User: The target is the bacterial mRNA interferase MazF.

Target sequence: MRRGDLVTVALPGDFGKPRPALVIQSDQFADTATVSVLLLSSTLVDAPLVRLNIEPNSINSLRKTSQVMIDKIMTVKRDKLGEPFGHLDDESMVAVNRALALFLGFA

Starting minibinder: SSEAKKIVEKIINEVAEKHKGTGNVSPFLTDLAIKLKKKFKLSSESMRELIKILEEKHKEIKGNDVLKMAKKLLGSPELFSLMSKAYKELLASQ

Predicted starting complex, target first:
Amino acid sequence: MRRGDLVTVALPGDFGKPRPALVIQSDQFADTATVSVLLLSSTLVDAPLVRLNIEPNSINSLRKTSQVMIDKIMTVKRDKLGEPFGHLDDESMVAVNRALALFLGFA
Amino acid sequence: SSEAKKIVEKIINEVAEKHKGTGNVSPFLTDLAIKLKKKFKLSSESMRELIKILEEKHKEIKGNDVLKMAKKLLGSPELFSLMSKAYKELLASQ
């Protein structure tokens, strides 16, 4: 599991299917009990500074247009994460990094 | 001010050129917000107003075309009013 991987997340009390999430935690922090992730959603919302559109491709393995939710940062126990099923390309990760920097006040 | 307007127009056009043809306005708007913050040393309040303007103007175009978004912003008096005020404050702080 590395930063930029797409994983499924099993949320407590959720009656729906596991949700896709993007690993945003640095690989330098590999031994933490939890992992920081951003949720993805295929319900498209018009909020361009906090919703980043990702089109399906062979690398990310998404089935339909999805949004990385910059404002939905979660910490999740490692046993609630599935195996990586995809990965965001470098261009998408640059966009995520810049959106996070703006949202978190680093930029 | 005329000088603030020229700076803002230059930044919008440069960022739009970088992102044109991508079909994704989110990276364009994010980069634009970051560059305007740095160039004008925008306060937190001015950044809140800038983010609000960017979101409102995006709603008006109803699309993901970067050049259409850039054209919309270039014709937006609210943006230039905000940036002219910020420029005046920047000069006064020197």

All structures and binding effects discussed here are predicted, and none is measured.

The first candidate is P27W+L29F+H58Y. Binder Pro27 rests on MazF Leu52 and Ala95, binder Leu29 and His58 touch MazF Pro48, and the histidine also hydrogen-bonds to MazF Asp46. What happens?

Expert: It ranks far worse than the start. The tryptophan reaches MazF Glu91, Ser92 and Ala95 and bonds to the Asn53 backbone. The other new rings still touch Pro48, but the Asp46 hydrogen bond disappears, as do those from binder Ser26 to the target's Pro48 and Arg51 backbone. The added bulk may displace that serine.

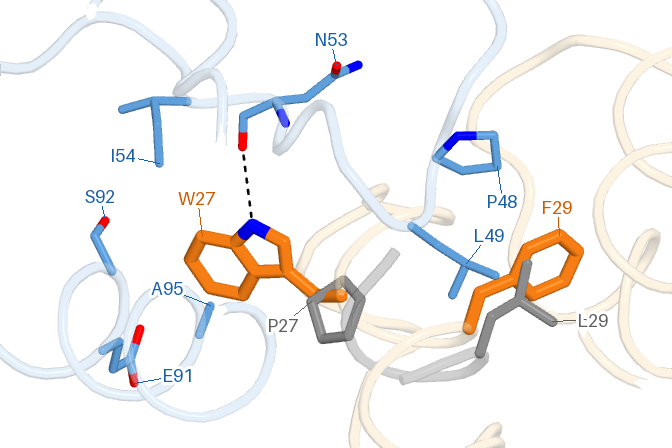
P27W+L29F near MazF Pro48, Asn53 and Ala95, with old side chains gray, new ones orange and target residues blue. Only one of the repeated predictions is pictured each time, with dashes for its possible hydrogen bonds; a bond that most other predictions lack is treated as absent in the text.

User: What about V25Y+D31N+I34Y? Binder Val25 has no lasting target contact, Asp31 forms a salt bridge with MazF Arg98, and Ile34 lies against MazF Arg98, Leu102 and Ala107.

Expert: Predicted binding is greatly reduced, and the binder cannot be placed reliably. Losing the charge pair while enlarging nearby side chains could be responsible, but the effects cannot be separated.

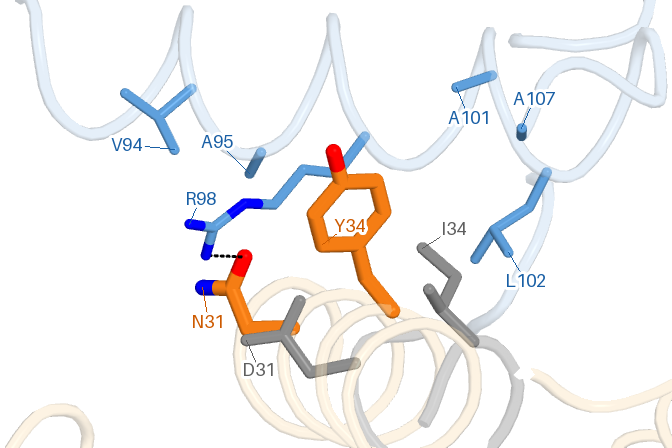
D31N+I34Y beside MazF Arg98, Leu102 and Ala107.

User: D31E+K37E changes that same aspartate and binder Lys37, which touches MazF Ala107 and hydrogen-bonds to its backbone. How does it fare?

Expert: It ranks worse. Binder Glu31 keeps the salt bridge, while Glu37 touches Ala107 without the hydrogen bond. MazF Leu102 trades binder Ile34 for Ala33, and binder Glu55 settles against MazF Leu49. Ala107 ends the target chain, so its carboxylate plausibly prefers lysine to glutamate.

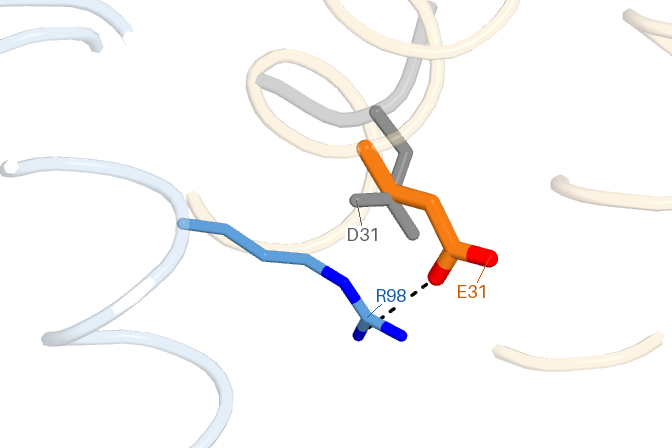
D31E beside MazF Arg98.

User: And E55Y? Binder Glu55, in helix 3, only grazes MazF Leu49.

Expert: This replacement is predicted to be deleterious. The tyrosine lies against MazF Ala47, Pro48 and Leu49, so the extra contact apparently does not make up for losing glutamate.

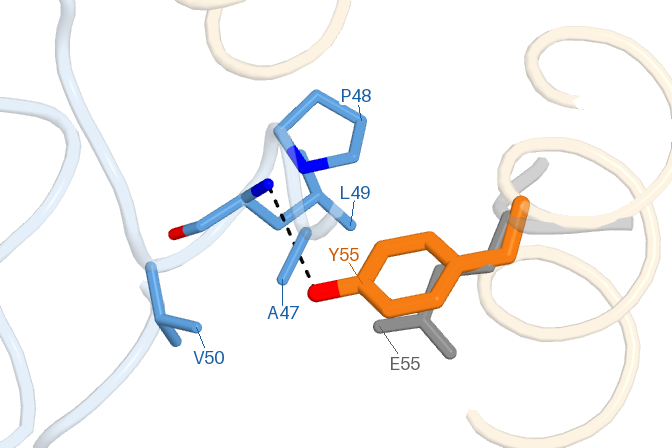
E55Y with MazF Ala47, Pro48 and Leu49.

User: What does S26L+P27E+K37M do? Binder Ser26 bonds to the backbone of MazF Pro48 and Arg51, the proline meets target Leu52 and Ala95, and the lysine holds target Ala107.

Expert: It ranks far worse, with no dependable binding arrangement. Leucine and methionine cannot make side-chain hydrogen bonds like those they replace, a likely cost, though losing proline may also matter.

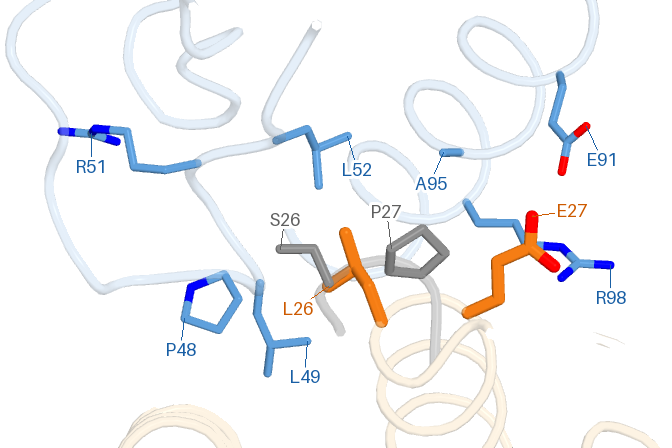
S26L+P27E near MazF Pro48, Arg51, Leu52 and Ala95.

User: How about N24L+S26W+K59R? Besides that serine, it changes binder Asn24, a loop residue bonded to the MazF Asn53 backbone, and binder Lys59, which brushes MazF Asp46.

Expert: Predicted binding is sharply reduced, and the binder's position becomes uncertain. Tryptophan probably fits poorly where a small hydroxyl meets the target backbone, although its effect is not isolated.

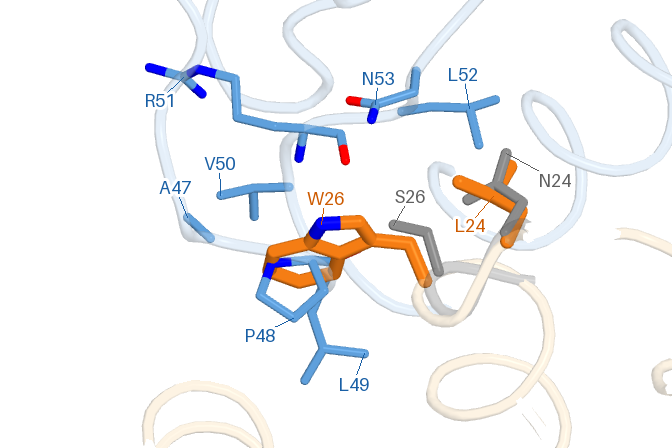
N24L+S26W laid onto the working design's pose, near MazF Pro48, Arg51 and Asn53.

User: K37E+K59Y replaces the binder lysines next to MazF Ala107 and Asp46. What is the result?

Expert: The pair is predicted to be strongly deleterious, and no trustworthy complex emerges. Removing positive charges near the target's chain end and an aspartate may weaken electrostatic attraction.

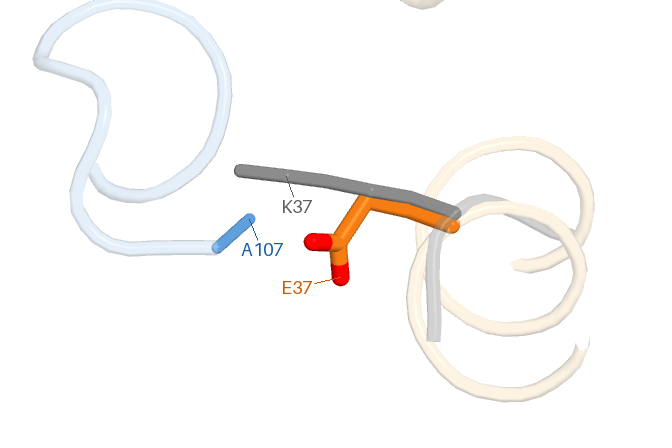
K37E beside MazF Ala107.

User: What about P27F alone, at the helix 2 proline that rests on MazF Leu52 and Ala95?

Expert: It ranks worse. The phenylalanine touches MazF Ile54, Glu91, Ser92 and Ala95, but binder Ile34 leaves target Leu102, and binder Lys35 approaches the similarly charged target Arg98. Compact proline may seat the beginning of this helix better.

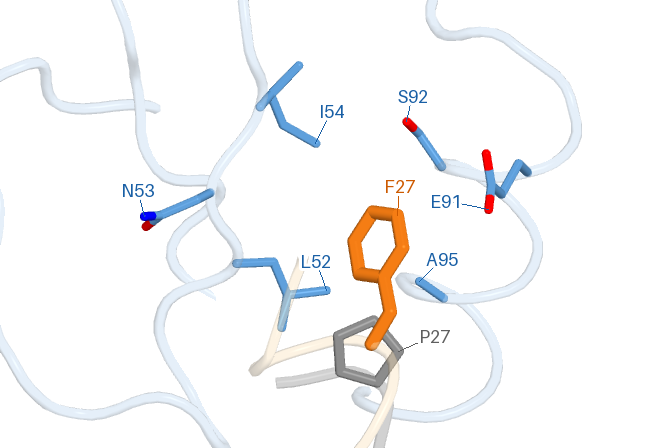
P27F among MazF Ile54, Glu91, Ser92 and Ala95.

User: And N24K, at the asparagine bonded to the MazF Asn53 backbone?

Expert: Predicted binding is essentially unchanged. The lysine merely skims MazF Ser92, and packing loosens at target Leu52 and Arg98. The asparagine's hydrogen bond seems dispensable, but the replacement is not kept.

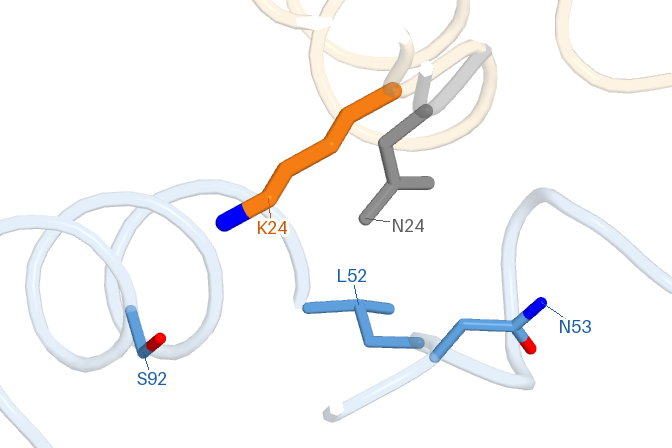
N24K near MazF Leu52, Asn53 and Ser92.

User: How does E55Q do, given the glutamate's faint contact with MazF Leu49?

Expert: It ranks worse. Glutamine touches Leu49 just as lightly, and binder Asp31 stops packing against MazF Arg98. Since glutamine is similar in size but neutral, the negative charge may matter.

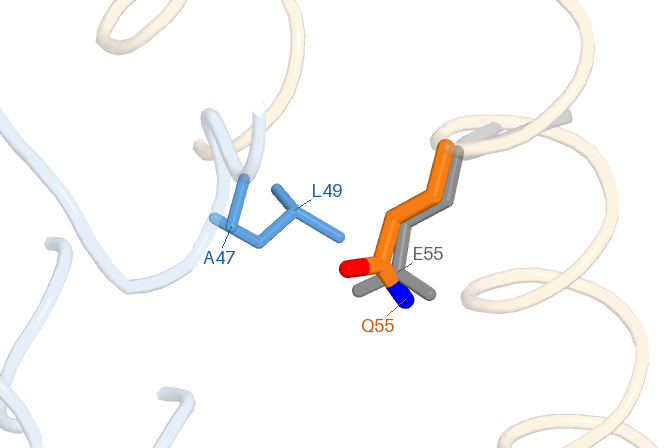
E55Q beside MazF Ala47 and Leu49.

User: What about V66P? Binder Val66, in helix 4, makes no consistent contact with MazF.

Expert: Predicted binding is improved, and this candidate replaces the start as the working design. Proline makes no consistent contact either, so the interface does not explain the gain. An effect on the binder's own fold is possible.

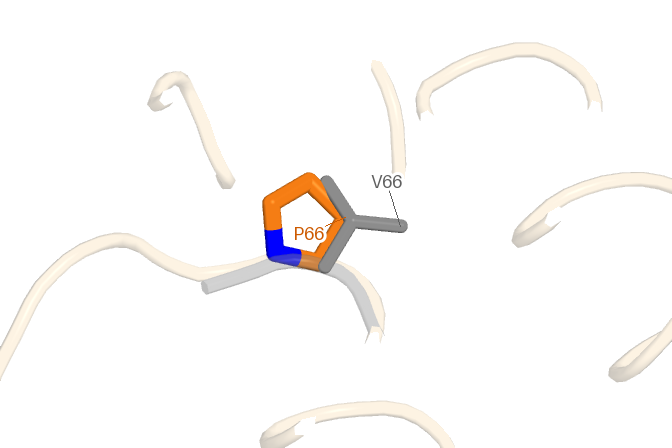
V66P, with no MazF residue close enough to be drawn.

User: And E55S, again at the glutamate grazing MazF Leu49?

Expert: It ranks worse than the new working design. Serine keeps the same marginal contact. Tyrosine, glutamine and serine all remove a negative charge, which suggests a shared cause, though no target partner for that charge is evident.

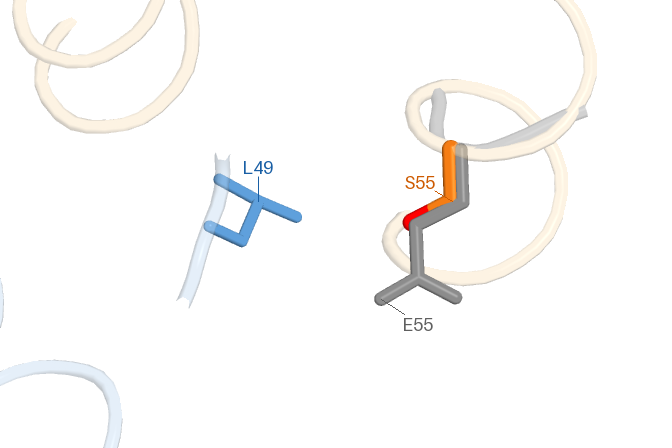
E55S beside MazF Leu49.

User: In A33S+I51V, binder Ala33 lightly touches MazF Leu102, and binder Ile51 leans on MazF Leu49. What follows?

Expert: The pair is predicted to be neutral and is not carried forward. Serine skims both leucines and valine still meets Leu49, while binder Asp31 loses its packing against target Arg98. Small changes seem tolerated here.

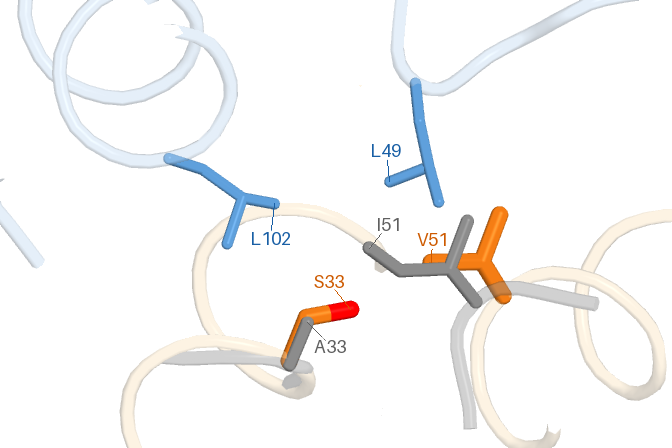
A33S+I51V with MazF Leu49 and Leu102.

User: What does L29M do? The binder leucine sits against MazF Pro48.

Expert: It ranks about the same, so leucine stays. Methionine touches both Pro48 and Leu49 on the target, and probably serves as a comparable hydrophobic filler.

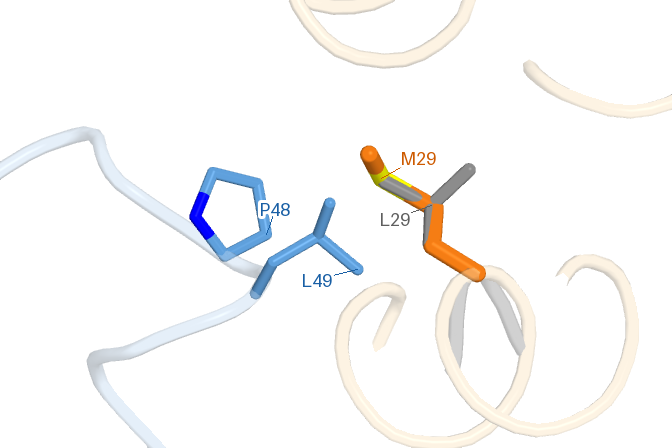
L29M with MazF Pro48 and Leu49.

User: How about T30I+P77K? Binder Thr30 contacts MazF Arg98 and Ala99, while binder Pro77, in helix 5, has no regular target contact.

Expert: It ranks better, and both replacements join V66P in the working design. Isoleucine keeps the threonine's contacts and adds MazF Leu49, while the lysine stays off the interface. Binder Pro27 loses packing on target Leu52, as does Asp31 on target Arg98, and binder Lys18 brings a like charge near that arginine. Better hydrophobic filling may outweigh these costs, but neither replacement is tested alone.

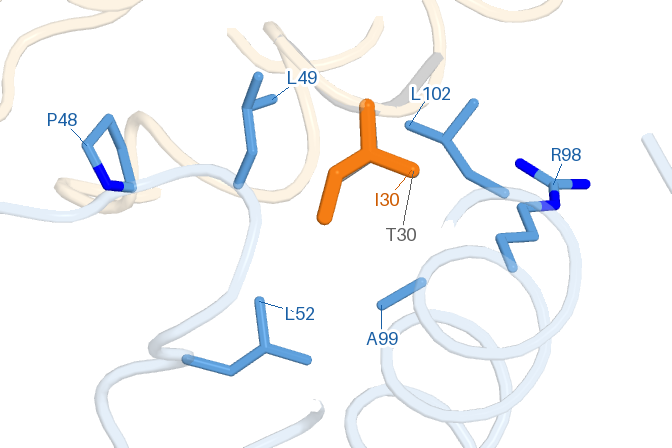
T30I among MazF Leu49, Arg98, Ala99 and Leu102.

User: And P27L+I34Y? The proline now rests on MazF Ala95, and the isoleucine on MazF Arg98, Leu102 and Ala107.

Expert: Predicted binding is greatly reduced. Leucine meets target Leu52 and Glu91 instead, and tyrosine keeps the isoleucine's partners. Binder His19 gains a hydrogen bond to MazF Glu91 and binder Ser26 touches MazF Leu52, but binder Lys35 nears target Arg98. That repulsion also appears with P27F, so losing proline may again shift the helix, though tyrosine could contribute.

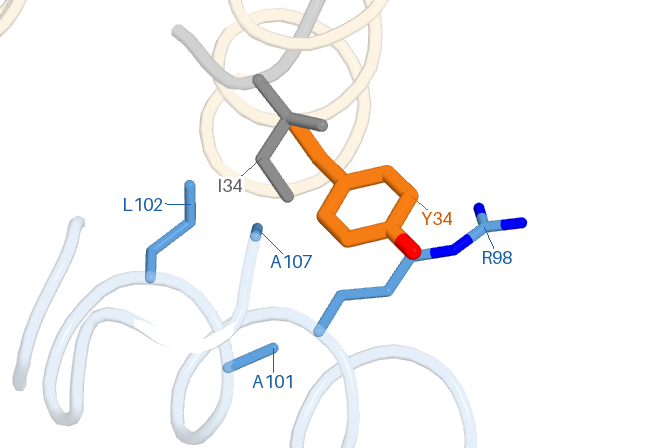
I34Y beside MazF Arg98, Leu102 and Ala107.

User: What about G21N+D31L+I51F? Binder Gly21 is in a loop without stable target contact, Asp31 pairs with MazF Arg98, and Ile51 touches MazF Leu49.

Expert: The combination is predicted to be beneficial and is kept. The asparagine stays clear of the target, leucine lies against Arg98 in place of the salt bridge, and phenylalanine spans MazF Leu49 and Leu102. Binder Glu55 also closes on Leu49. A broader hydrophobic surface is the likely reason, though no single replacement can be credited.

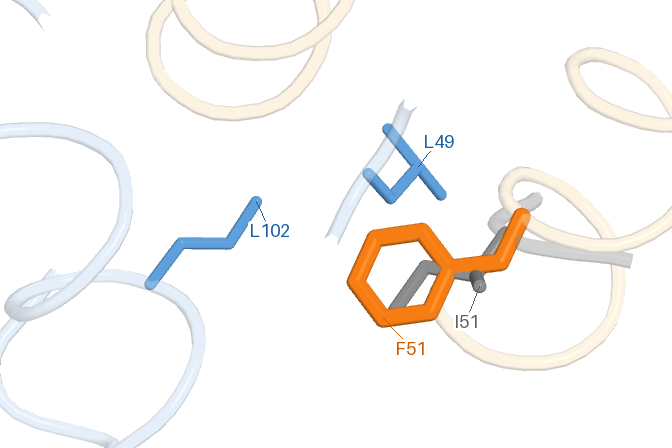
I51F with MazF Leu49 and Leu102.

User: Which design is best overall?

Expert: The one carrying G21N+T30I+D31L+I51F+V66P+P77K, which ranks far better than the start and has a confidently predicted interface.

Final sequence: SSEAKKIVEKIINEVAEKHKNTGNVSPFLILLAIKLKKKFKLSSESMRELFKILEEKHKEIKGNDPLKMAKKLLGSKELFSLMSKAYKELLASQ

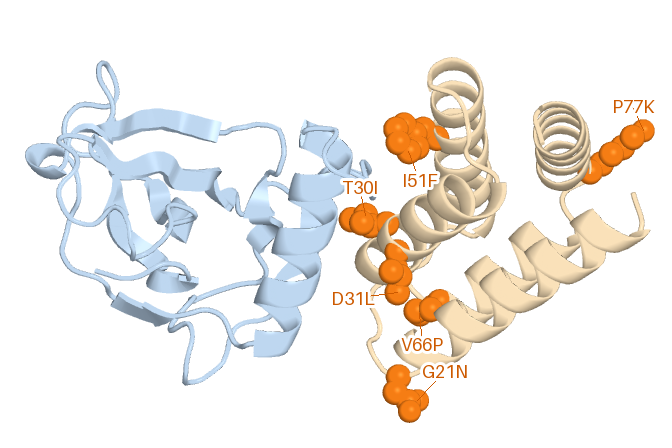
The final complex, with MazF pale blue, the binder pale orange and side chains that differ from the start as orange spheres.

User: What does this target want from a binder?

Expert: The predictions favor a hydrophobic face on binder helices 2 and 3. Binder Ile30, Leu31, Ile34 and Phe51 together cover MazF Leu49, Arg98, Ala99 and Leu102, and a salt bridge to Arg98 is not required. Leucine or methionine at binder position 29 suits MazF Pro48.

Around that face, they favor keeping the polar anchors: binder Ser26 on the backbone of MazF Pro48 and Arg51, binder Lys37 on MazF Ala107, and binder His58 on MazF Asp46. These are changed only in combinations, so their individual importance is inferred. Single replacements support keeping binder Pro27 and Glu55 and placing proline at position 66, away from the interface.

The predictions argue against bulky residues at binder positions 26 and 27 and uncharged ones at 55, and, less certainly, against tyrosine at 34 and glutamate at 37.